# Designing a nanobody against a Clostridium FCD domain-containing protein

The target is an FCD domain-containing protein from Clostridium.

Target sequence: MNLYEMTKNEVLEMEYNKLNKQMQEIWNQQLKNPNGWTKTKFERVIAEHKVAIMDAIWTGKIIDDKVLNDYSDIQERFKKEIGENKNIKYKF

Starting nanobody, numbered sequentially along the chain: QVQLVESGGGSAQPGGSLRLSCAVSGSSYFPGLIGWFRQAPGKQRELVARINVLKGTTNYADSVKGRFTISRDNGWNTVYLQSNSLKPEDSAVYYCNVWVIPRGNLALGDYWGQGTQVTVSS

Folding the sequences together gives this model.
Amino acid sequence: MNLYEMTKNEVLEMEYNKLNKQMQEIWNQQLKNPNGWTKTKFERVIAEHKVAIMDAIWTGKIIDDKVLNDYSDIQERFKKEIGENKNIKYKF
Amino acid sequence: QVQLVESGGGSAQPGGSLRLSCAVSGSSYFPGLIGWFRQAPGKQRELVARINVLKGTTNYADSVKGRFTISRDNGWNTVYLQSNSLKPEDSAVYYCNVWVIPRGNLALGDYWGQGTQVTVSS
Repeated sequence: MNLYEMTKNEVLEMEYNKLNKQMQEIWNQQLKNPNGWTKTKFERVIAEHKVAIMDAIWTGKIIDDKVLNDYSDIQERFKKEIGENKNIKYKF
Repeated sequence: QVQLVESGGGSAQPGGSLRLSCAVSGSSYFPGLIGWFRQAPGKQRELVARINVLKGTTNYADSVKGRFTISRDNGWNTVYLQSNSLKPEDSAVYYCNVWVIPRGNLALGDYWGQGTQVTVSS
């Protein structure tokens, strides 16, 4: 499943499941107030997800609204491209 | 917080080559999408080449495929556009652009350089 097809929560769950048990416990303890390594990991996962969505938009992919709704800055910045990609699909 | 400086523009003969460079500096950020755009007088700015920093994948405008190559150094301090087999229609101001996710607020950052002129004589 491509990152651009996943919601933010789905991506975070996928990254959580890659961790060993010890790191999963640290993750769970810090979920609401991440610090140190956990904060950096959360930020990296989110940044990578946003980049994957922008890359997909530029290459003509259609992004499900549930995915776009996680990131209003992408939605607003690429509103034209998002609409153009959908328009091509529905012309047929 | 991100600054971009293009260099390497100038004049070339048809069939010649130029190597454009984009020096990227500034505050801490996660890797993003880096691209080269160009704008000829009276035309809209168009994408020339783009690289996804994380995946390493590249994308090119059809008009430059096989002639232009985007690349980067190991630290992502400099991004290059190797422009071979130049044609008069490649004449334009070339801009470096980055889409980055800054640390701390994760809001999309959209930064542009001031541009470098490429002129291919006819």

All structures and binding outcomes here come from computation rather than measurement.

## CDR2 and the target's acidic side chains

What happens when the binder's CDR2 takes the swap Leu54Val?

Prediction: Computed affinity decreases relative to the starting design. Leu54 rests against target Glu48, and the shorter valine may not reach as well. That remains a guess, because the mutant cannot be placed reliably on the target.

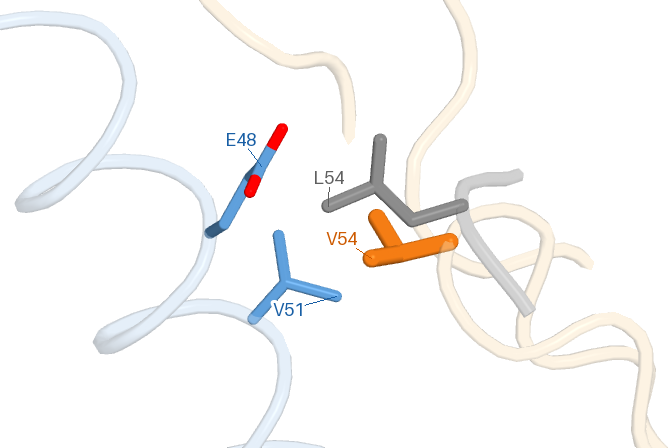
Leu54Val beside target Glu48 and Val51, with the old side chain gray, the new one orange and target residues blue. These views use one predicted model apiece and draw its polar contacts as dashes; the discussion ignores those that don't recur across predictions.

What does Asn52Ser do in the same loop?

Prediction: Expected affinity is about the same, so the starting design remains the running best. Asparagine's hydrogen bond to target Asp55 disappears, and serine only grazes target Val51. The nanobody shifts, gaining contacts with target Trp58, Ile88 and Tyr90 while leaving Phe78, which may even things out.

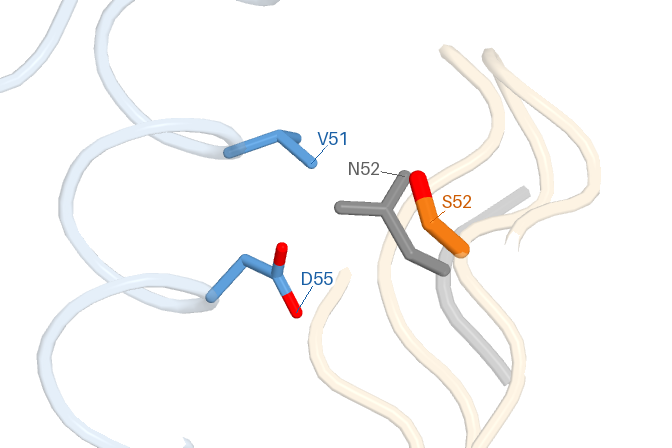
Asn52Ser with target Val51 and Asp55.

## CDR3 at target Arg77, and the CDR1 patch

Does lengthening a CDR3 acid with Asp110Glu matter?

Prediction: The mutant is predicted to bind far more tightly and becomes the running best. Both acids form a salt bridge with target Arg77, but glutamate's extra carbon may let the loop settle more comfortably. The backbone of binder Gly104 gains a hydrogen bond to target Glu43, while binder Leu108 trades its backbone hydrogen bond to target Asp73 for packing against target Ile74.

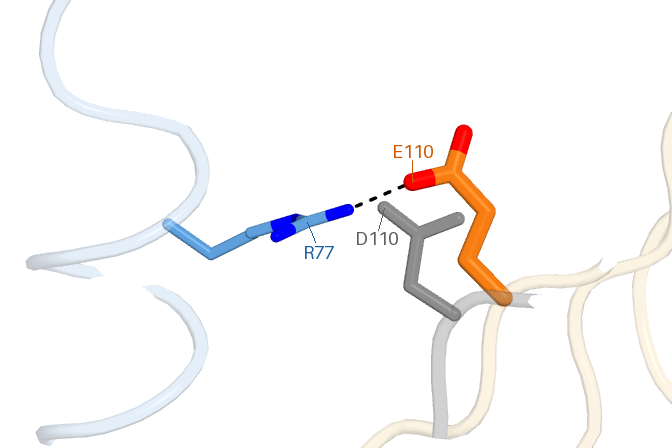
Asp110Glu with target Arg77.

How does the binder respond to Gly32Glu in CDR1 together with Glu110Arg?

Prediction: Modelled affinity decreases sharply, and no dependable complex emerges. A positive charge replaces the partner of target Arg77, so repulsion is plausible. However, binder Gly32, which brushes target Val51, also acquires a charged side chain, and either swap could be responsible.

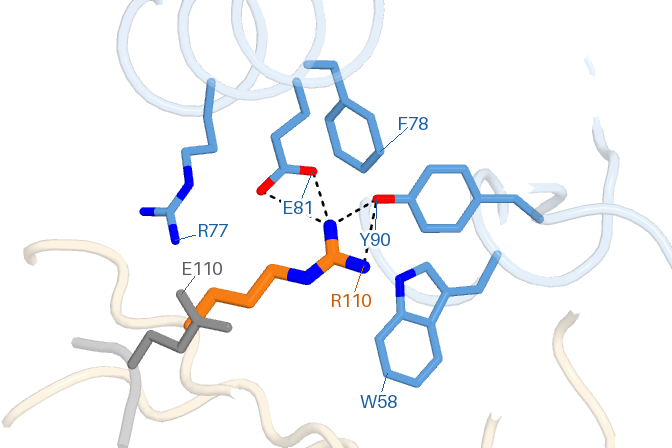
Glu110Arg among target Trp58, Arg77, Phe78, Glu81 and Tyr90.

What follows from combining Phe30Ile, Ala107Pro and Glu110Asp?

Prediction: These swaps are predicted to weaken binding greatly, leaving the nanobody's placement uncertain. In the running best, binder Phe30 lies against target Glu43, Arg44 and Ala47, while binder Ala107 skims target Lys50 and Asp73. Returning to aspartate undoes the earlier favorable swap, and losing the ring or stiffening CDR3 may add to the cost.

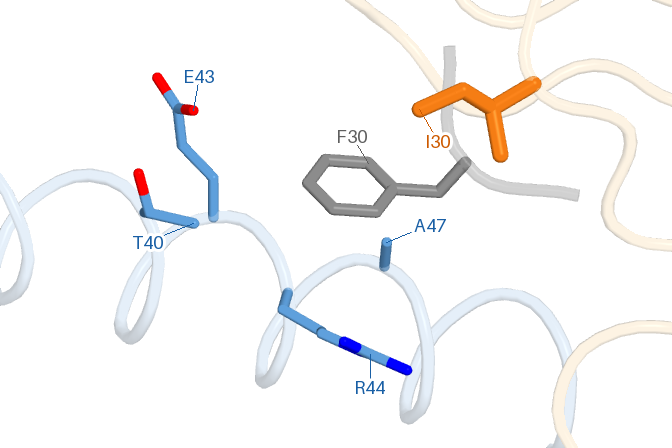
Phe30Ile with target Thr40, Glu43, Arg44 and Ala47.

What if CDR3 takes Trp99Glu and Arg103Lys?

Prediction: Computed affinity increases, and both swaps join Glu110 in the running best. Trp99 leans on target Arg77 and Phe78. Glutamate keeps the Phe78 contact, forms a salt bridge with Arg77, and both touches and hydrogen-bonds to target Trp58. Binder position 103 only grazes the target with either side chain. The new polar pairings look like the explanation, although neither swap is tested alone.

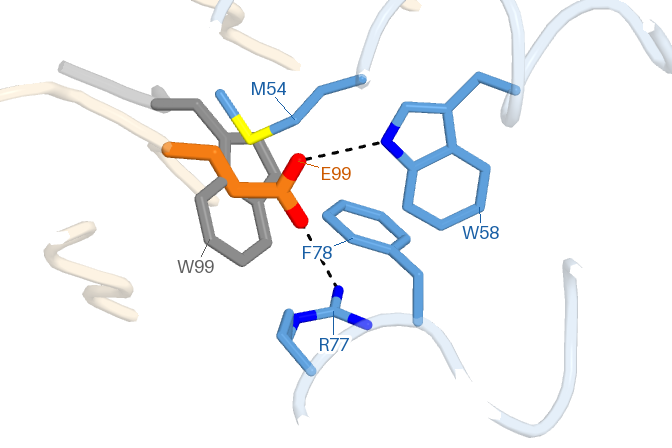
Trp99Glu with target Met54, Trp58, Arg77 and Phe78.

## The loops around target Glu43 to Thr59

Does trimming a methyl group in CDR1 with Ile34Val make a difference?

Prediction: Expected affinity is essentially unchanged, and the swap is not kept. Neither side chain makes lasting contact with the target, which fits the neutral result.

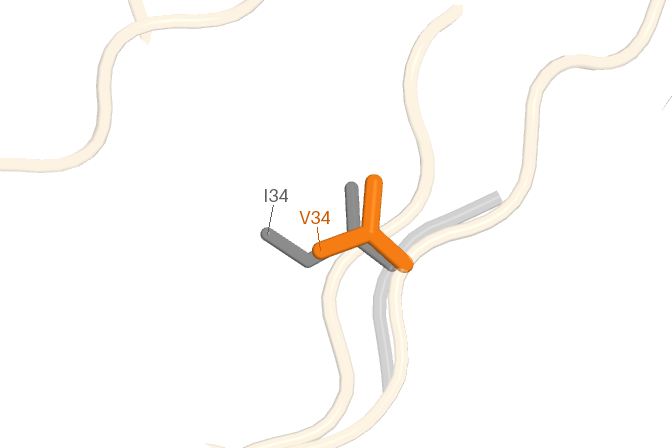
Ile34Val, with no target residue near enough to draw.

How about Pro31Thr in CDR1 with Asn59Asp in CDR2?

Prediction: The mutant is far inferior by the score. Binder position 31 loses its faint contact with target Val51, and position 59 no longer brushes target Asp55, though it stays near target Thr59. Binder Glu99 also loses its hydrogen bond to target Trp58. Proline may help shape CDR1, and a new acid may be unwelcome near Asp55.

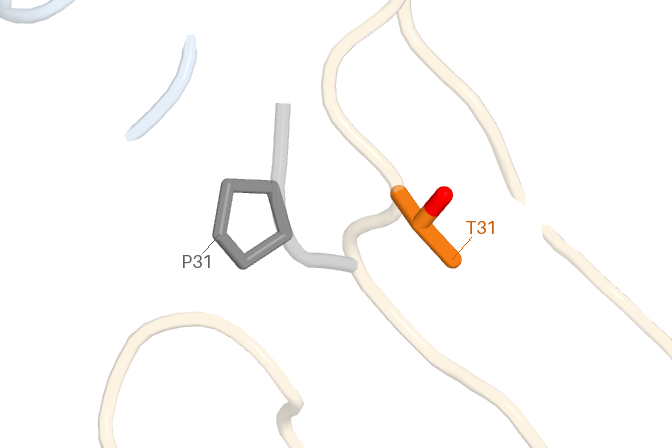
Pro31Thr, with no target residue within drawing distance.

What comes of Leu33Phe, Leu54Ile and Leu106Asp, spread across the binder's loops?

Prediction: Modelled affinity is much lower. Phe33 adds contact with target Trp58, and Ile54 with target Val51. But Asp106 gives up leucine's packing against target Glu43 and Ile46 and its backbone hydrogen bond to target Lys50. Binder Phe30 also slips off target Glu43 and Arg44. An acid probably suits a site beside glutamate and isoleucine poorly, though the other swaps may contribute.

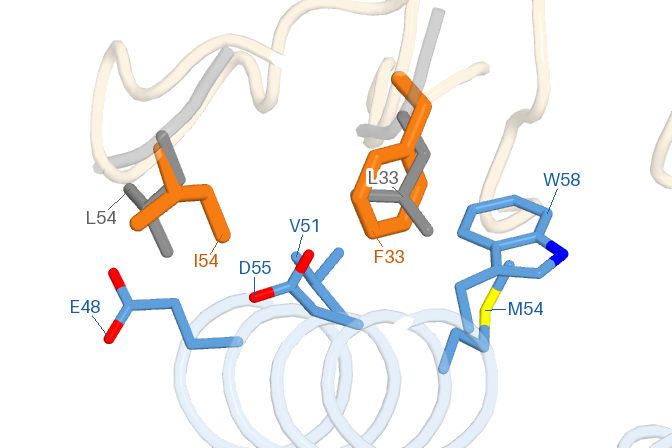
Leu33Phe and Leu54Ile with target Glu48, Val51, Met54, Asp55 and Trp58.

Where do Gly32Arg, Ile101Leu and Leu106Phe take the binder?

Prediction: It is predicted to bind far more weakly, with no trustworthy arrangement on the target. Binder Ile101 normally sits against target Ala47 and Lys50, next to the patch that binder Leu106 covers. Both positions stay hydrophobic, so shape may matter, but putting a long arginine near target Val51 could equally explain the loss.

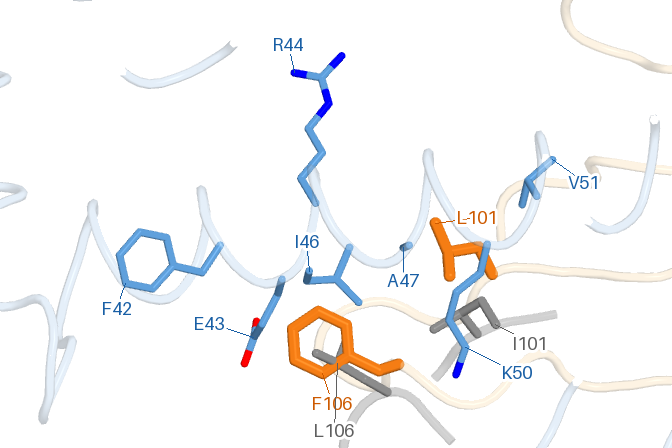
Leu106Phe and Ile101Leu with target residues including Glu43, Ile46, Ala47 and Lys50.

## CDR3 between target Met54 and Arg77

What is the effect of Pro102Leu, Ala107Gly and Leu108Ile, all in CDR3?

Prediction: Together they are predicted to strengthen binding, and all enter the running best. Ile108 keeps leucine's packing against target Met54, Asp73 and Arg77 and adds Ile74, while giving up the backbone hydrogen bond to Asp73. Binder position 102 stays off the target, and 107 remains marginal. Some contacts fade elsewhere, including binder Gly104's hydrogen bond to target Glu43. A better fit at 108 or a more adaptable backbone may outweigh those losses.

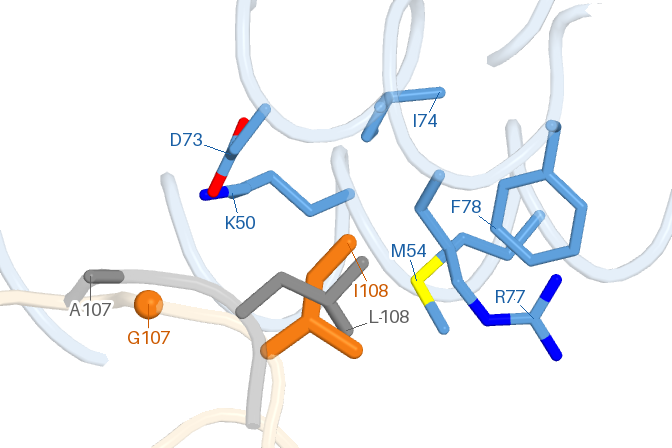
Leu108Ile and Ala107Gly with target Lys50, Met54, Asp73, Ile74, Arg77 and Phe78.

How does a mutant with Ser28Asp, Glu99Tyr and Glu110Asp fare?

Prediction: Computed affinity decreases steeply. Tyr99 still touches target Met54 and Trp58, but lacks glutamate's hydrogen bond to Trp58 and its salt bridge with target Arg77. Binder Asp110 keeps its own bridge, and position 28 has no stable contact either way. The lost polar pairings and the shorter acid are both plausible causes.

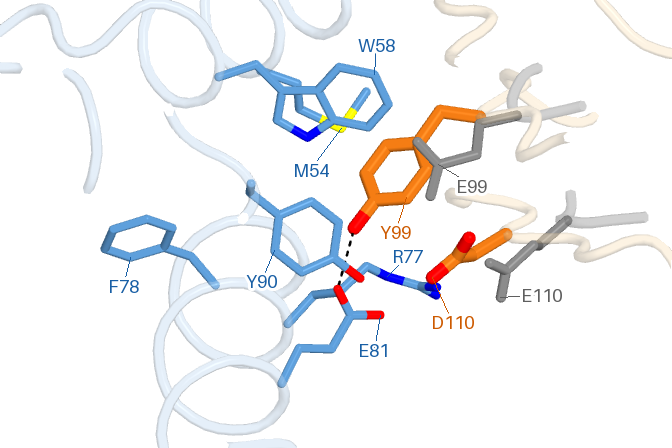
Glu99Tyr and Glu110Asp with target residues including Met54, Trp58, Arg77 and Phe78.

And if Gly32Glu accompanies Ile108Val?

Prediction: Expected affinity is far lower. Valine retains target Met54 and regains the backbone hydrogen bond to target Asp73, but no longer packs against Asp73, Ile74 or Arg77. Binder Glu32 finds no lasting partner, and binder Glu99 loses its hydrogen bond to target Trp58. Valine may be too small, although Gly32Glu also appears in an earlier poorly ranked mutant.

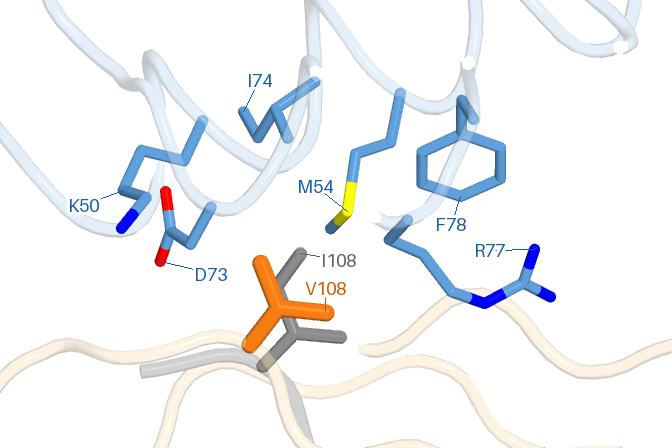
Ile108Val with target residues including Met54, Asp73, Ile74 and Arg77.

What results from Phe30Leu and Pro31Val alongside Ile108Leu?

Prediction: The mutant is predicted to bind much more weakly. Leu108 reaches the same target residues as isoleucine, which points suspicion toward CDR1. There, Leu30 holds target Arg44 but loses Glu43 and Ala47, and Val31 no longer grazes target Val51. Binder Glu99 also parts from target Trp58.

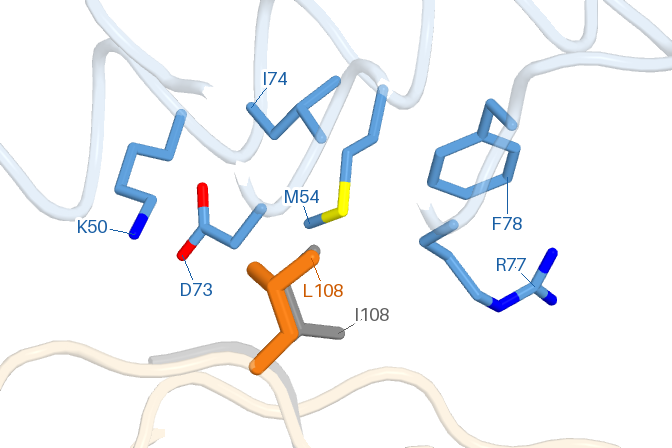
Ile108Leu with target residues including Met54, Asp73, Ile74 and Arg77.

## The surroundings of target Asp55

Does removing a CDR2 charge with Lys55Thr change anything?

Prediction: Modelled affinity holds roughly steady, and the running best stays as it is. Although target Asp55 is nearby, neither lysine nor threonine engages the target consistently, so there seems to be little to lose.

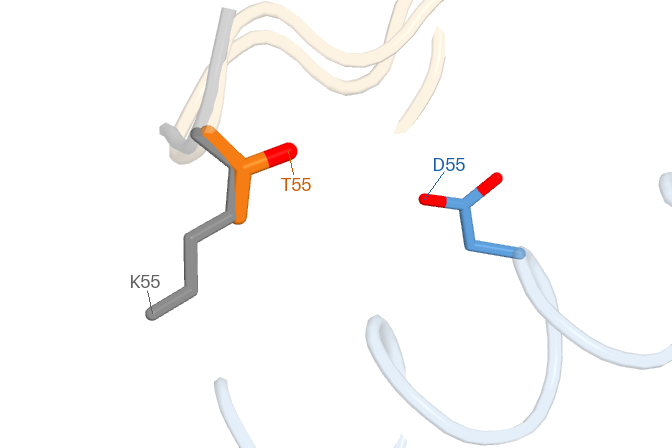
The binder's Lys55Thr with target Asp55.

What about Leu33Val in CDR1 with Gly104Tyr in CDR3?

Prediction: By the score, this mutant is greatly inferior. Leu33 covers target Val51, Met54 and Asp55, whereas valine merely skims target Trp58. Tyr104 loses glycine's light touch on target Glu43, and binder Leu54 leaves target Glu48. Lost packing at 33 is a likely cause, but tyrosine may also distort CDR3.

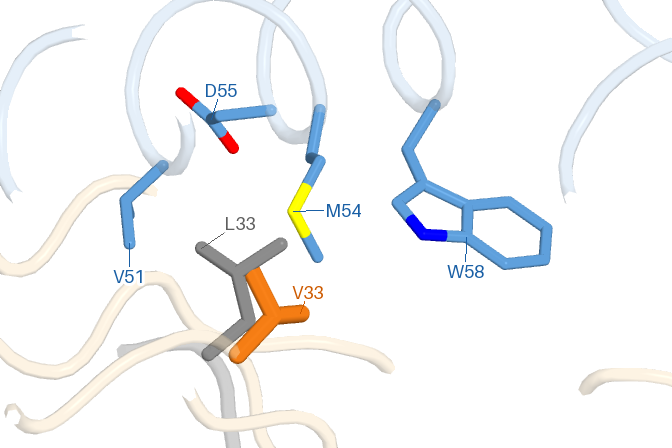
Leu33Val with target Val51, Met54, Asp55 and Trp58.

## The whole interface

The overall best design carries Trp99Glu, Pro102Leu, Arg103Lys, Ala107Gly, Leu108Ile and Asp110Glu. Its predicted affinity is far higher than the starting nanobody's, and its interface is modelled with confidence.

Final sequence: QVQLVESGGGSAQPGGSLRLSCAVSGSSYFPGLIGWFRQAPGKQRELVARINVLKGTTNYADSVKGRFTISRDNGWNTVYLQSNSLKPEDSAVYYCNVEVILKGNLGIGEYWGQGTQVTVSS

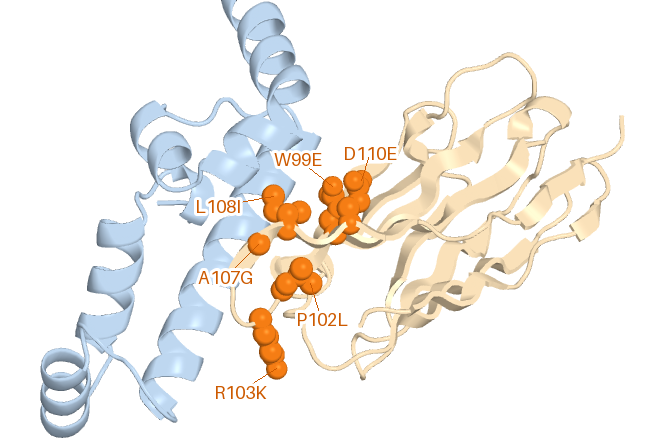
The final complex, with the target pale blue, the binder pale orange and side chains that differ from the start as orange spheres.

The predictions favor glutamates at binder positions 99 and 110, both paired with target Arg77, with Glu99 also hydrogen-bonding to target Trp58. The evidence is cleanest at 110, where glutamate is compared with aspartate in isolation.

They also favor substantial hydrophobic side chains along the target's helices: binder Phe30 against target Glu43, Arg44 and Ala47, binder Leu33 over target Val51 and Met54, and binder Leu54 beside target Glu48. In CDR3, Ile101 and Leu106 cover the target between Glu43 and Val51, while Ile108 spans target Met54 and Ile74. Binder Arg50 rests on target Trp58, and binder Asn52 hydrogen-bonds to target Asp55, though serine does about as well in the starting design.

The predictions discourage shortening Leu54 or Glu110. Less certainly, because those swaps come in groups, they disfavor smaller side chains at binder positions 30, 33 and 108, an acid at 106, tyrosine at 99, a positive charge at 110, and replacing Pro31 or Gly32.